# Reading a nanobody interface with acylphosphatase, mutation by mutation

The target was an acylphosphatase from Katanobacteria: MKCVKCIVSGKVQGVGFRWSVKHEADTLKIKGYAENLSDGSVEILACGDNGNIEKIMEWLNKGGPMFAKIGNVRLHEVSLDQMPDTFETR

The starting binder was a 121-residue nanobody (VHH): QVQLQESGGGLVQPGGSLRLSCAASGRTFGIVAMSWFRQAPGKEREFVATAYWSDGSTFYADSVQGRFTVSRDNAKNTVYLQMNSLKPEDTAVYYCAIGLRVSSSGKENYWGQGTQVTVSS

In silico complex, binder last:
């Protein structure tokens, strides 16, 4: 079980990106959120099994959601006091 | 080469309902998802709803959750958008889009020409 936070830039707002990430995360039993940021990027918190975190990150690196154009993905591991129970879009 | 044909738009009073259809023709192997987007005058196009082809799951933008239902007919390569409890802010051109996985690194998107939905008293 680990948590990562990542910032995804590119054409990622208004294109169904957050909901596509939620769909992929739910399939992989990943919890957290995808949130639009004011600079046009999306922040993703992803908590789950280490192998499944690697799978969702690989999916993003291969282009991710069908209608988005991903420019850059920056990530780091984080530690949380409370684990999320769901994956939300914000 | 995929062609998308939307239909079902029109003028409706607030609280009314419309059903949009979008039929895909041409090369339709490798469908991942068919989706609805909308664009109001002076605004950027925004996501509305998606139907995934593999497992039939659906998801919706928050602004339409509980009012709109997307469904699919795999035999006809057609997606539908049932729009209930319509509000003036739902006024927009509605676009159908299809996403295809065409290779290990490739994805292709195709878009329809749009159908106008106007919600006005």
């Amino acid at each position: 079980m680990k948590c990562v936070k990542c910032i995804v830039s590119g054409k990622v707002q208004g294109v169904g990106f957050r909901w596509s990430v939620k769909h992929e995360a739910d399939t992989l039993k990943i919890k957290g959120y995808a949130e639009n940021l004011s600079d046009g990027s999306v922040e993703i918190l992803a908590c789950g099994d280490n192998g499944n975190i690697e799978k969702i990150m690989e999916w993003l690196n291969k282009g991710g959601p069908m209608f988005a154009k991903i420019g850059n993905v920056r990530l780091h591991e984080v530690s949380l006091d409370q684990m999320p129970d769901t994956f939300e879009t914000r | 080469q995929v062609q998308l044909q939307e239909s079902g738009g029109g003028l409706v009073q607030p609280g009314g309902s419309l059903r949009l259809s979008c039929a895909a023709s041409g090369r339709t192997f490798g469908i991942v998802a068919m989706s609805w987007f909308r664009q109001a005058p002076g605004k950027e196009r925004e996501f509305v709803a998606t139907a995934y082809w593999s497992d039939g799951s659906t998801f919706y933008a928050d602004s339409v959750q509980g009012r709109f239902t997307v469904s699919r007919d795999n035999a006809k390569n057609t997606v539908y958008l049932q729009m209930n409890s319509l509000k003036p802010e739902d006024t927009a051109v509605y676009y159908c889009a299809i996403g295809l996985r065409v290779s290990s690194s490739g994805k292709e998107n195709y878009w329809g020409q749009g159908t106008q939905v106007t919600v006005s008293s």

The site combined a helical face (Trp19, Ser20, Lys22, His23, Asp26), a loop around Val15 and Gly16, and the stretch from Lys62 to Ala68, which presented hydrophobic Met66 and Phe67. The binder's CDR2 lay against the helix, CDR1 and CDR3 met Met66 and Phe67, and framework phenylalanines reached Val15, Gly16 and Phe67.

Numbering runs sequentially along each chain, not by an antibody scheme, and all mutations are in the binder. Every structure and outcome here was computed, and none was measured.

## 1. p.Ala97Asn and p.Arg101Glu

In CDR3, Ala97 rested against the target's Phe67, while Arg101 grazed Gly64 and Met66. Together the mutations were predicted to destabilize the complex severely, and no reliable pose emerged. A polar amide may suit the phenyl ring poorly, but the charge reversal could also have been responsible.

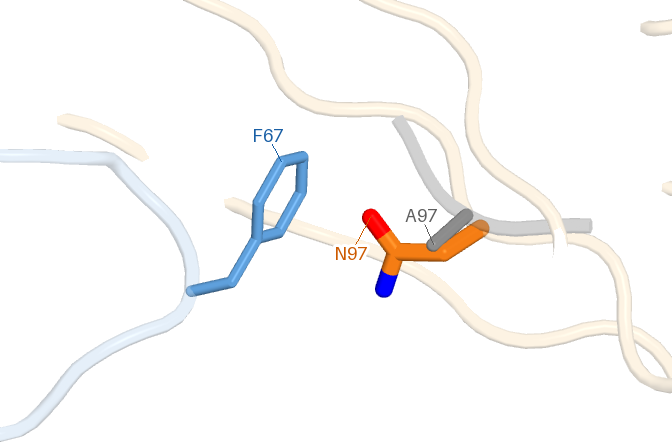
The p.Ala97Asn mutation beside target Phe67, with the old side chain gray, the new one orange and target residues blue. Dashes in these pictures mark polar contacts in a single prediction; the text goes by what most predictions agree on, which may be fewer bonds.

## 2. p.Ser57Thr

Ser57 in CDR2 hydrogen-bonded to the target's His23. The variant ranked better and became the best design so far. Threonine packed against His23 instead, suggesting that its added methyl group offered more than the hydrogen bond had.

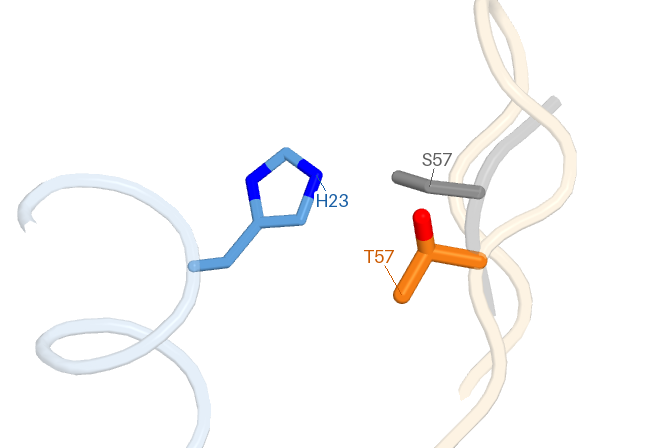
The p.Ser57Thr mutation beside target His23.

## 3. p.Val32Leu

Val32 in CDR1 lay against the target's Met66. With leucine there, predicted affinity decreased, and the mutation was dropped. Leucine still met Met66, but binder Ser105 lost its contact with target Lys62, so the longer side chain may have shifted the fit.

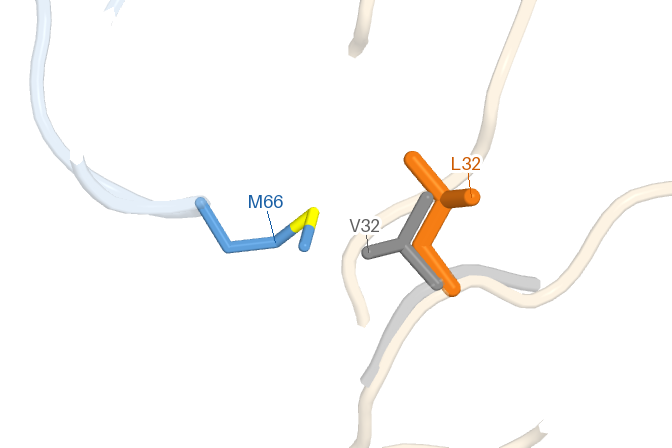
The p.Val32Leu mutation near target Met66, with the old binder laid onto the new pose.

## 4. p.Ala97Ile and p.Lys107Leu

Ala97 touched the target's Phe67, and Lys107, also in CDR3, lay along Met66 and hydrogen-bonded to the backbone of Gly63 and Pro65. By the model, this variant was far less likely to bind, and its placement was uncertain. Leucine cannot make those side-chain hydrogen bonds, and isoleucine may have crowded Phe67.

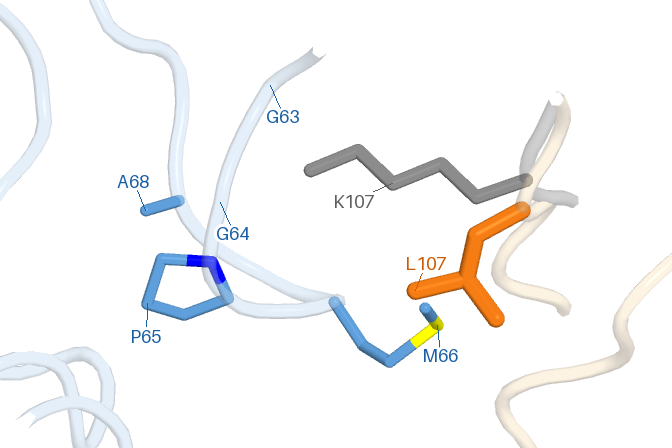
The p.Lys107Leu mutation near target Gly63 to Met66 and Ala68, with the variant laid onto the earlier design's pose.

## 5. p.Ser35Leu, p.Phe59Ile and p.Ser105Tyr

Ser35 (CDR1), Phe59 (CDR2) and Ser105 (CDR3) contacted the target's Phe67, Trp19 and Lys62, respectively. The combination ranked far worse and gave no dependable pose. Enlarging both serines while removing an aromatic ring plausibly spoiled the fit, though the effects could not be separated.

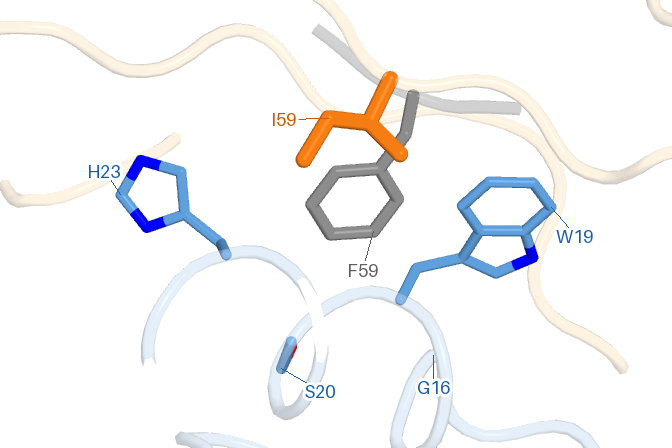
The p.Phe59Ile mutation near target Gly16, Trp19, Ser20 and His23.

## 6. p.Tyr52Phe and p.Ile98Trp

Tyr52 in CDR2 hydrogen-bonded to the target's Ser20 and leaned on His23, while Ile98 in CDR3 only brushed Phe67. The pair was predicted to be beneficial, and both were carried forward. Phe52 packed against Ser20 and His23, binder Asp55 gained contact with His23, and Trp98 stayed peripheral. Losing the hydroxyl may have let CDR2 settle against the helix, but neither mutation was tested alone.

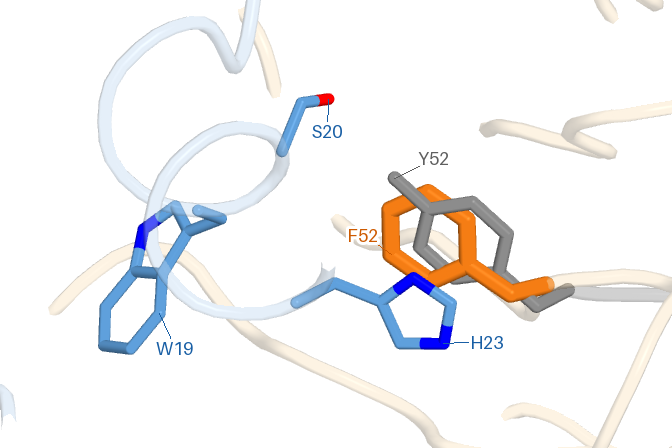
The p.Tyr52Phe mutation near target Trp19, Ser20 and His23.

## 7. p.Ala33Val and p.Thr57Arg

Ala33 in CDR1 scarcely reached the target's Met66 and Phe67, and Thr57 rested on His23. Predicted affinity fell sharply. Both replacements added bulk, but without a trustworthy pose the contacts could not show which mattered.

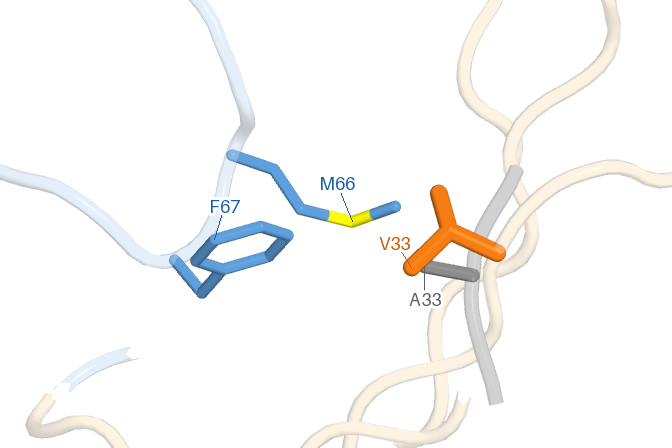
The p.Ala33Val mutation near target Met66 and Phe67.

## 8. p.Ser35Lys, p.Thr57Ser and p.Asn109Glu

Ser35 and CDR3's Asn109 both touched the target's Phe67, Asn109 also hydrogen-bonded to the Met66 backbone, and Thr57 met His23. This variant was predicted to be strongly deleterious.

Nevertheless, Lys35 formed hydrogen bonds with Ser20 and the Val15 backbone, Glu109 with the Phe67 backbone, and Ser57 with His23. Binder Arg101 also gained packing on Met66. The cost of burying charges beside Phe67 may have outweighed these contacts, and the favorable threonine was gone.

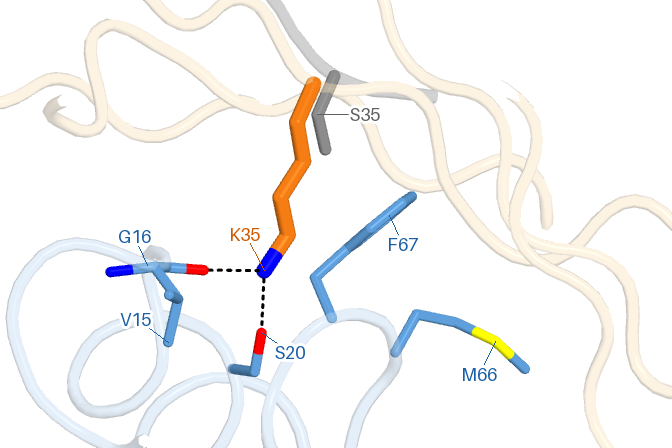
The p.Ser35Lys mutation among target Val15, Gly16, Ser20, Met66 and Phe67.

## 9. p.Ala33Val, p.Trp98Ile and p.Lys107Arg

Ala33 lightly touched the target's Met66 and Phe67, and Trp98 grazed Phe67. Lys107 lay on Met66 and hydrogen-bonded to the backbone of Gly63, Pro65 and Ala68. The set was predicted to be roughly neutral and was not kept.

Val33 packed against Met66 and Phe67, while Ile98 remained marginal. Arg107 retained lysine's contacts, adding a hydrogen bond to the Gly64 backbone and packing on Gly63. Gains and costs may have cancelled.

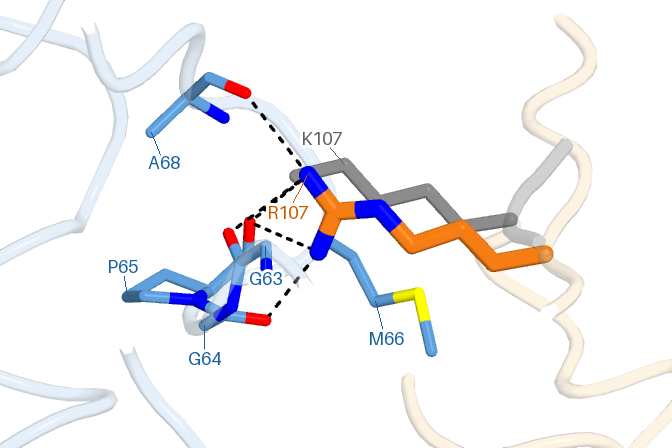
The p.Lys107Arg mutation beside target Gly63 to Met66 and Ala68.

## 10. p.Phe59Pro, p.Leu100Tyr and p.Ser104Asp

Phe59 covered the target's Trp19, Lys22 and His23, whereas CDR3's Leu100 and Ser104 only skimmed Met66 and Lys62, respectively. The variant ranked far below the best design so far. Pro59 held no lasting contact and the other two stayed marginal, making the missing ring the likeliest cause.

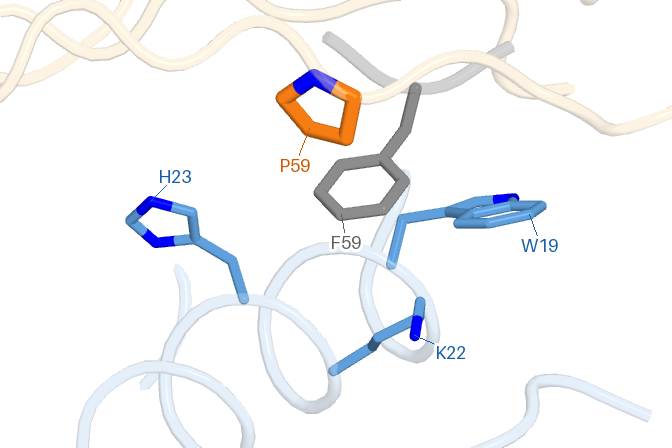
The p.Phe59Pro mutation near target Trp19, Lys22 and His23.

## 11. p.Ala33Val

Ala33, at the fringe of the target's Met66 and Phe67, was now mutated alone. The change was predicted to destabilize the complex and was discarded. Valine packed against both residues, so the contacts did not explain the loss. The result suggested that the other mutations in variant 9 had offset a cost of valine.

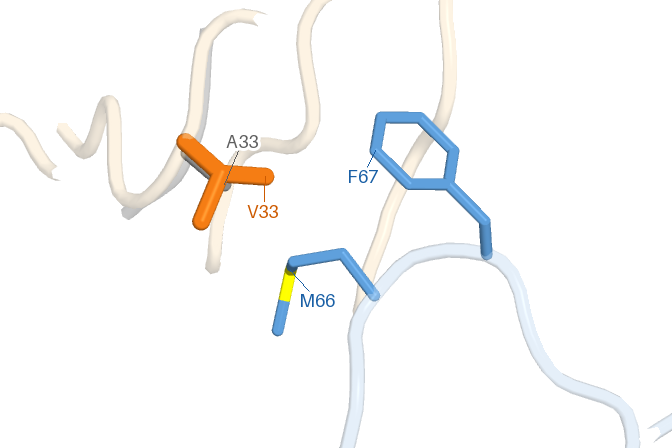
The p.Ala33Val mutation beside target Met66 and Phe67.

## 12. p.Ser35Asn and p.Arg101Leu

Ser35 adjoined the target's Phe67, and Arg101 loosely approached the target's Trp59, Lys62, Gly64 and Met66. The model judged this variant much less likely to bind. Asn35 still met Phe67 and Leu101 packed on Met66, leaving no obvious explanation in the contacts. Asparagine may have fitted poorly, or arginine may have mattered indirectly.

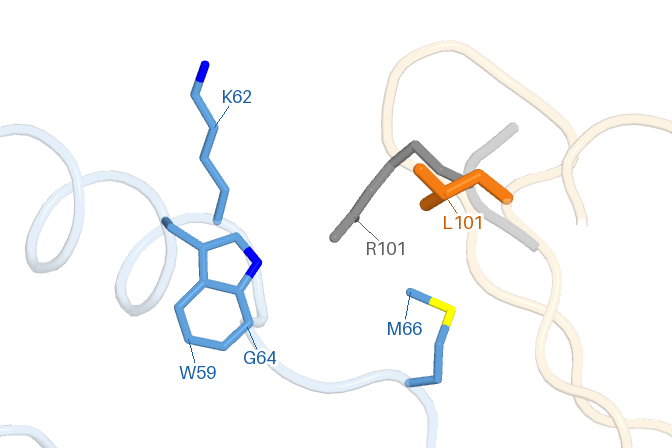
The p.Arg101Leu mutation near target Trp59, Lys62, Gly64 and Met66.

## 13. p.Ala33Glu, p.Thr57Arg and p.Lys107Arg

Ala33 grazed the target's Met66 and Phe67, Thr57 lay on His23, and Lys107 touched Met66 while bonding to the backbone of Gly63, Pro65 and Ala68. Predicted affinity increased greatly, and this became the best design so far.

Glu33 hydrogen-bonded to Ser20 and packed against Met66 and Phe67. Arg57 kept the His23 contact and formed a salt bridge with Asp26, despite the nearby positive charge of Lys22. Arg107 bonded to the backbone of Gly63, Gly64 and Pro65, and lay against Gly63 and Met66.

Long side chains apparently supplied both packing and polar partners, though none could be credited individually. Arg57 had also appeared in variant 7, so its value probably depended on the accompanying mutations.

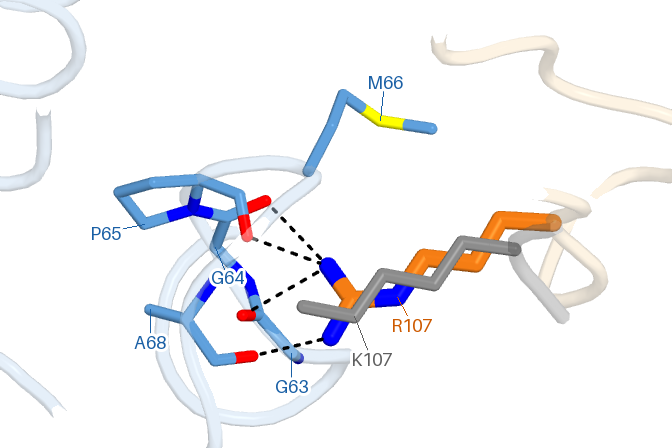
The p.Lys107Arg mutation beside target Gly63 to Met66 and Ala68.

## 14. p.Ser35Thr

Ser35 sat against the target's Phe67. The ranking was essentially unchanged, and serine stayed. Threonine made the same contact, suggesting room for an extra methyl group but no reward for it.

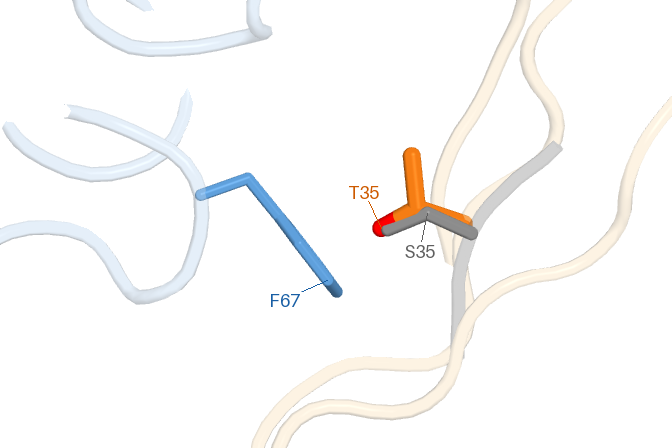
The p.Ser35Thr mutation beside target Phe67.

## 15. p.Ser35Asp and p.Leu100Gly

Ser35 contacted the target's Phe67, while Leu100 hardly reached Met66. These mutations were predicted to be highly deleterious, and the binder could not be placed with confidence. A carboxylate beside the phenyl ring could be costly, and glycine may have loosened CDR3.

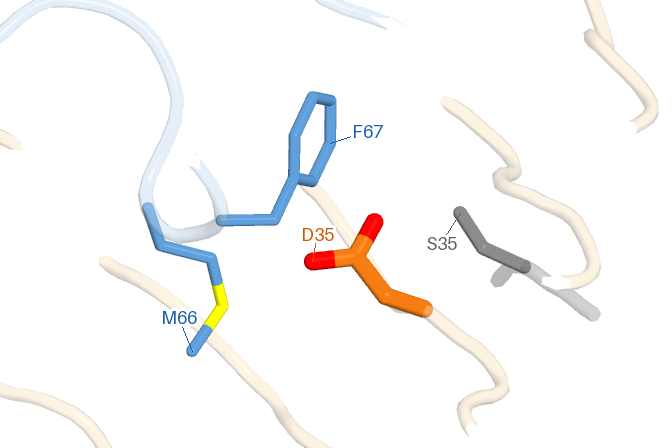
The p.Ser35Asp mutation near target Met66 and Phe67.

## 16. p.Trp98Ser and p.Leu100Thr

Trp98 and Leu100 made glancing contact with the target's Phe67 and Met66, respectively. The variant ranked about level and was not adopted. Both smaller residues stayed peripheral, so bulk here seemed unnecessary. Binder Glu33 lost its Ser20 hydrogen bond and Met66 packing, suggesting that these contacts were not essential either.

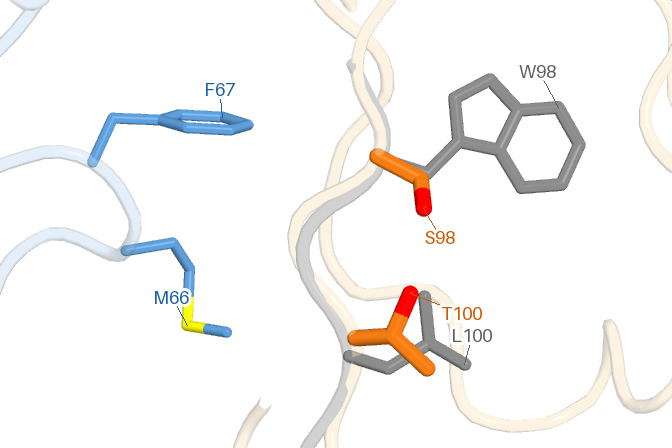
The p.Trp98Ser and p.Leu100Thr mutations near target Met66 and Phe67.

## 17. p.Asp55Ala

Asp55 in CDR2 both hydrogen-bonded to and packed against the target's His23. This single mutation was predicted to destabilize the complex greatly.

Ala55 had no persistent target contact. Binder Glu33 lost its bond to Ser20, and binder Phe47 lost its backbone bond with Gly14 and its packing on Val15. New contacts from binder Phe37 to Gly16 and Arg45 to the Gly14 backbone did not compensate. Asp55 therefore seemed to help position the whole binder.

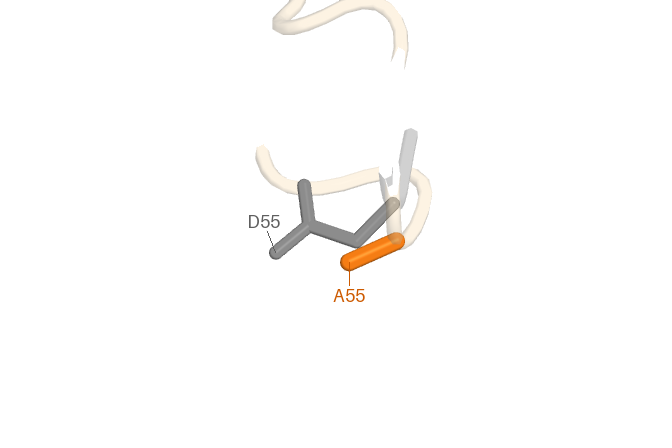
The p.Asp55Ala mutation, with the old binder laid onto the new pose and no target residue close enough to be drawn.

## 18. p.Asp55Lys, p.Phe59Leu and p.Arg107His

Asp55 engaged the target's His23, Phe59 spanned Trp19, Lys22 and His23, and Arg107 bonded to the backbone from Gly63 to Pro65 while packing on Gly63 and Met66. The variant ranked far worse.

Lys55 made no steady contact, Leu59 kept only Trp19, and His107 engaged only Met66. Binder Glu33 and Phe47 lost the same contacts as in variant 17, while Phe37 reached target Gly16 and Ala61 reached Trp19. Removing Asp55 may have been enough, although the shorter residues at 59 and 107 could have contributed.

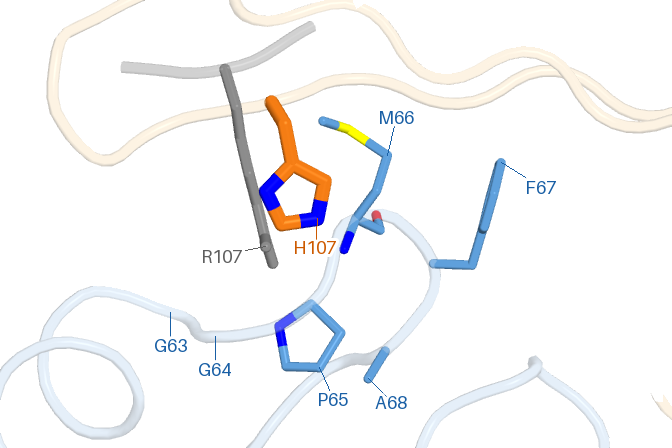
The p.Arg107His mutation near target Gly63 to Ala68.

## The final design and what the target wants

Variant 13 was the overall best, ranking far above the start with a confidently predicted interface. It carried p.Ala33Glu, p.Tyr52Phe, p.Ser57Arg, p.Ile98Trp and p.Lys107Arg.

Its sequence was: QVQLQESGGGLVQPGGSLRLSCAASGRTFGIVEMSWFRQAPGKEREFVATAFWSDGRTFYADSVQGRFTVSRDNAKNTVYLQMNSLKPEDTAVYYCAWGLRVSSSGRENYWGQGTQVTVSS

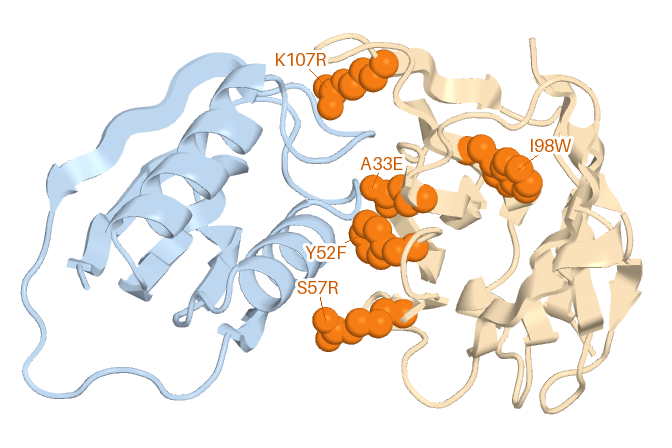
The final complex, with the target pale blue, the binder pale orange and side chains that differ from the start as orange spheres.

On the target's helix, the predictions favored binder Asp55 bonding to His23, the contact best supported by a single mutation. They also favored aromatic rings at 52 and 59, covering Trp19, Ser20, Lys22 and His23. Arginine at 57 reaching Asp26 and glutamate at 33 reaching Ser20 were favored in combination with Arg107.

At the target's Gly63 to Pro65 backbone, the predictions favored a long, positive hydrogen-bond donor at binder position 107, either lysine or arginine. Around Met66 and Phe67, they favored keeping Val32, Ala97 and Asn109, with serine or threonine at 35. Framework Phe37 and Trp111 completed the packing on Phe67, Phe47 lay along Gly14 to Gly16, and Glu44 paired with Lys11, though none of these was varied. Positions 98 and 100 tolerated small polar residues.

The predictions argued against removing Asp55 or introducing Leu32 or Val33. Less certainly, because the mutations came in groups, they disfavored larger or charged residues at 35, enlarging 97, losing the ring at 59, and replacing Arg101 or the positive charge at 107. Added contacts alone did not reliably improve predicted binding.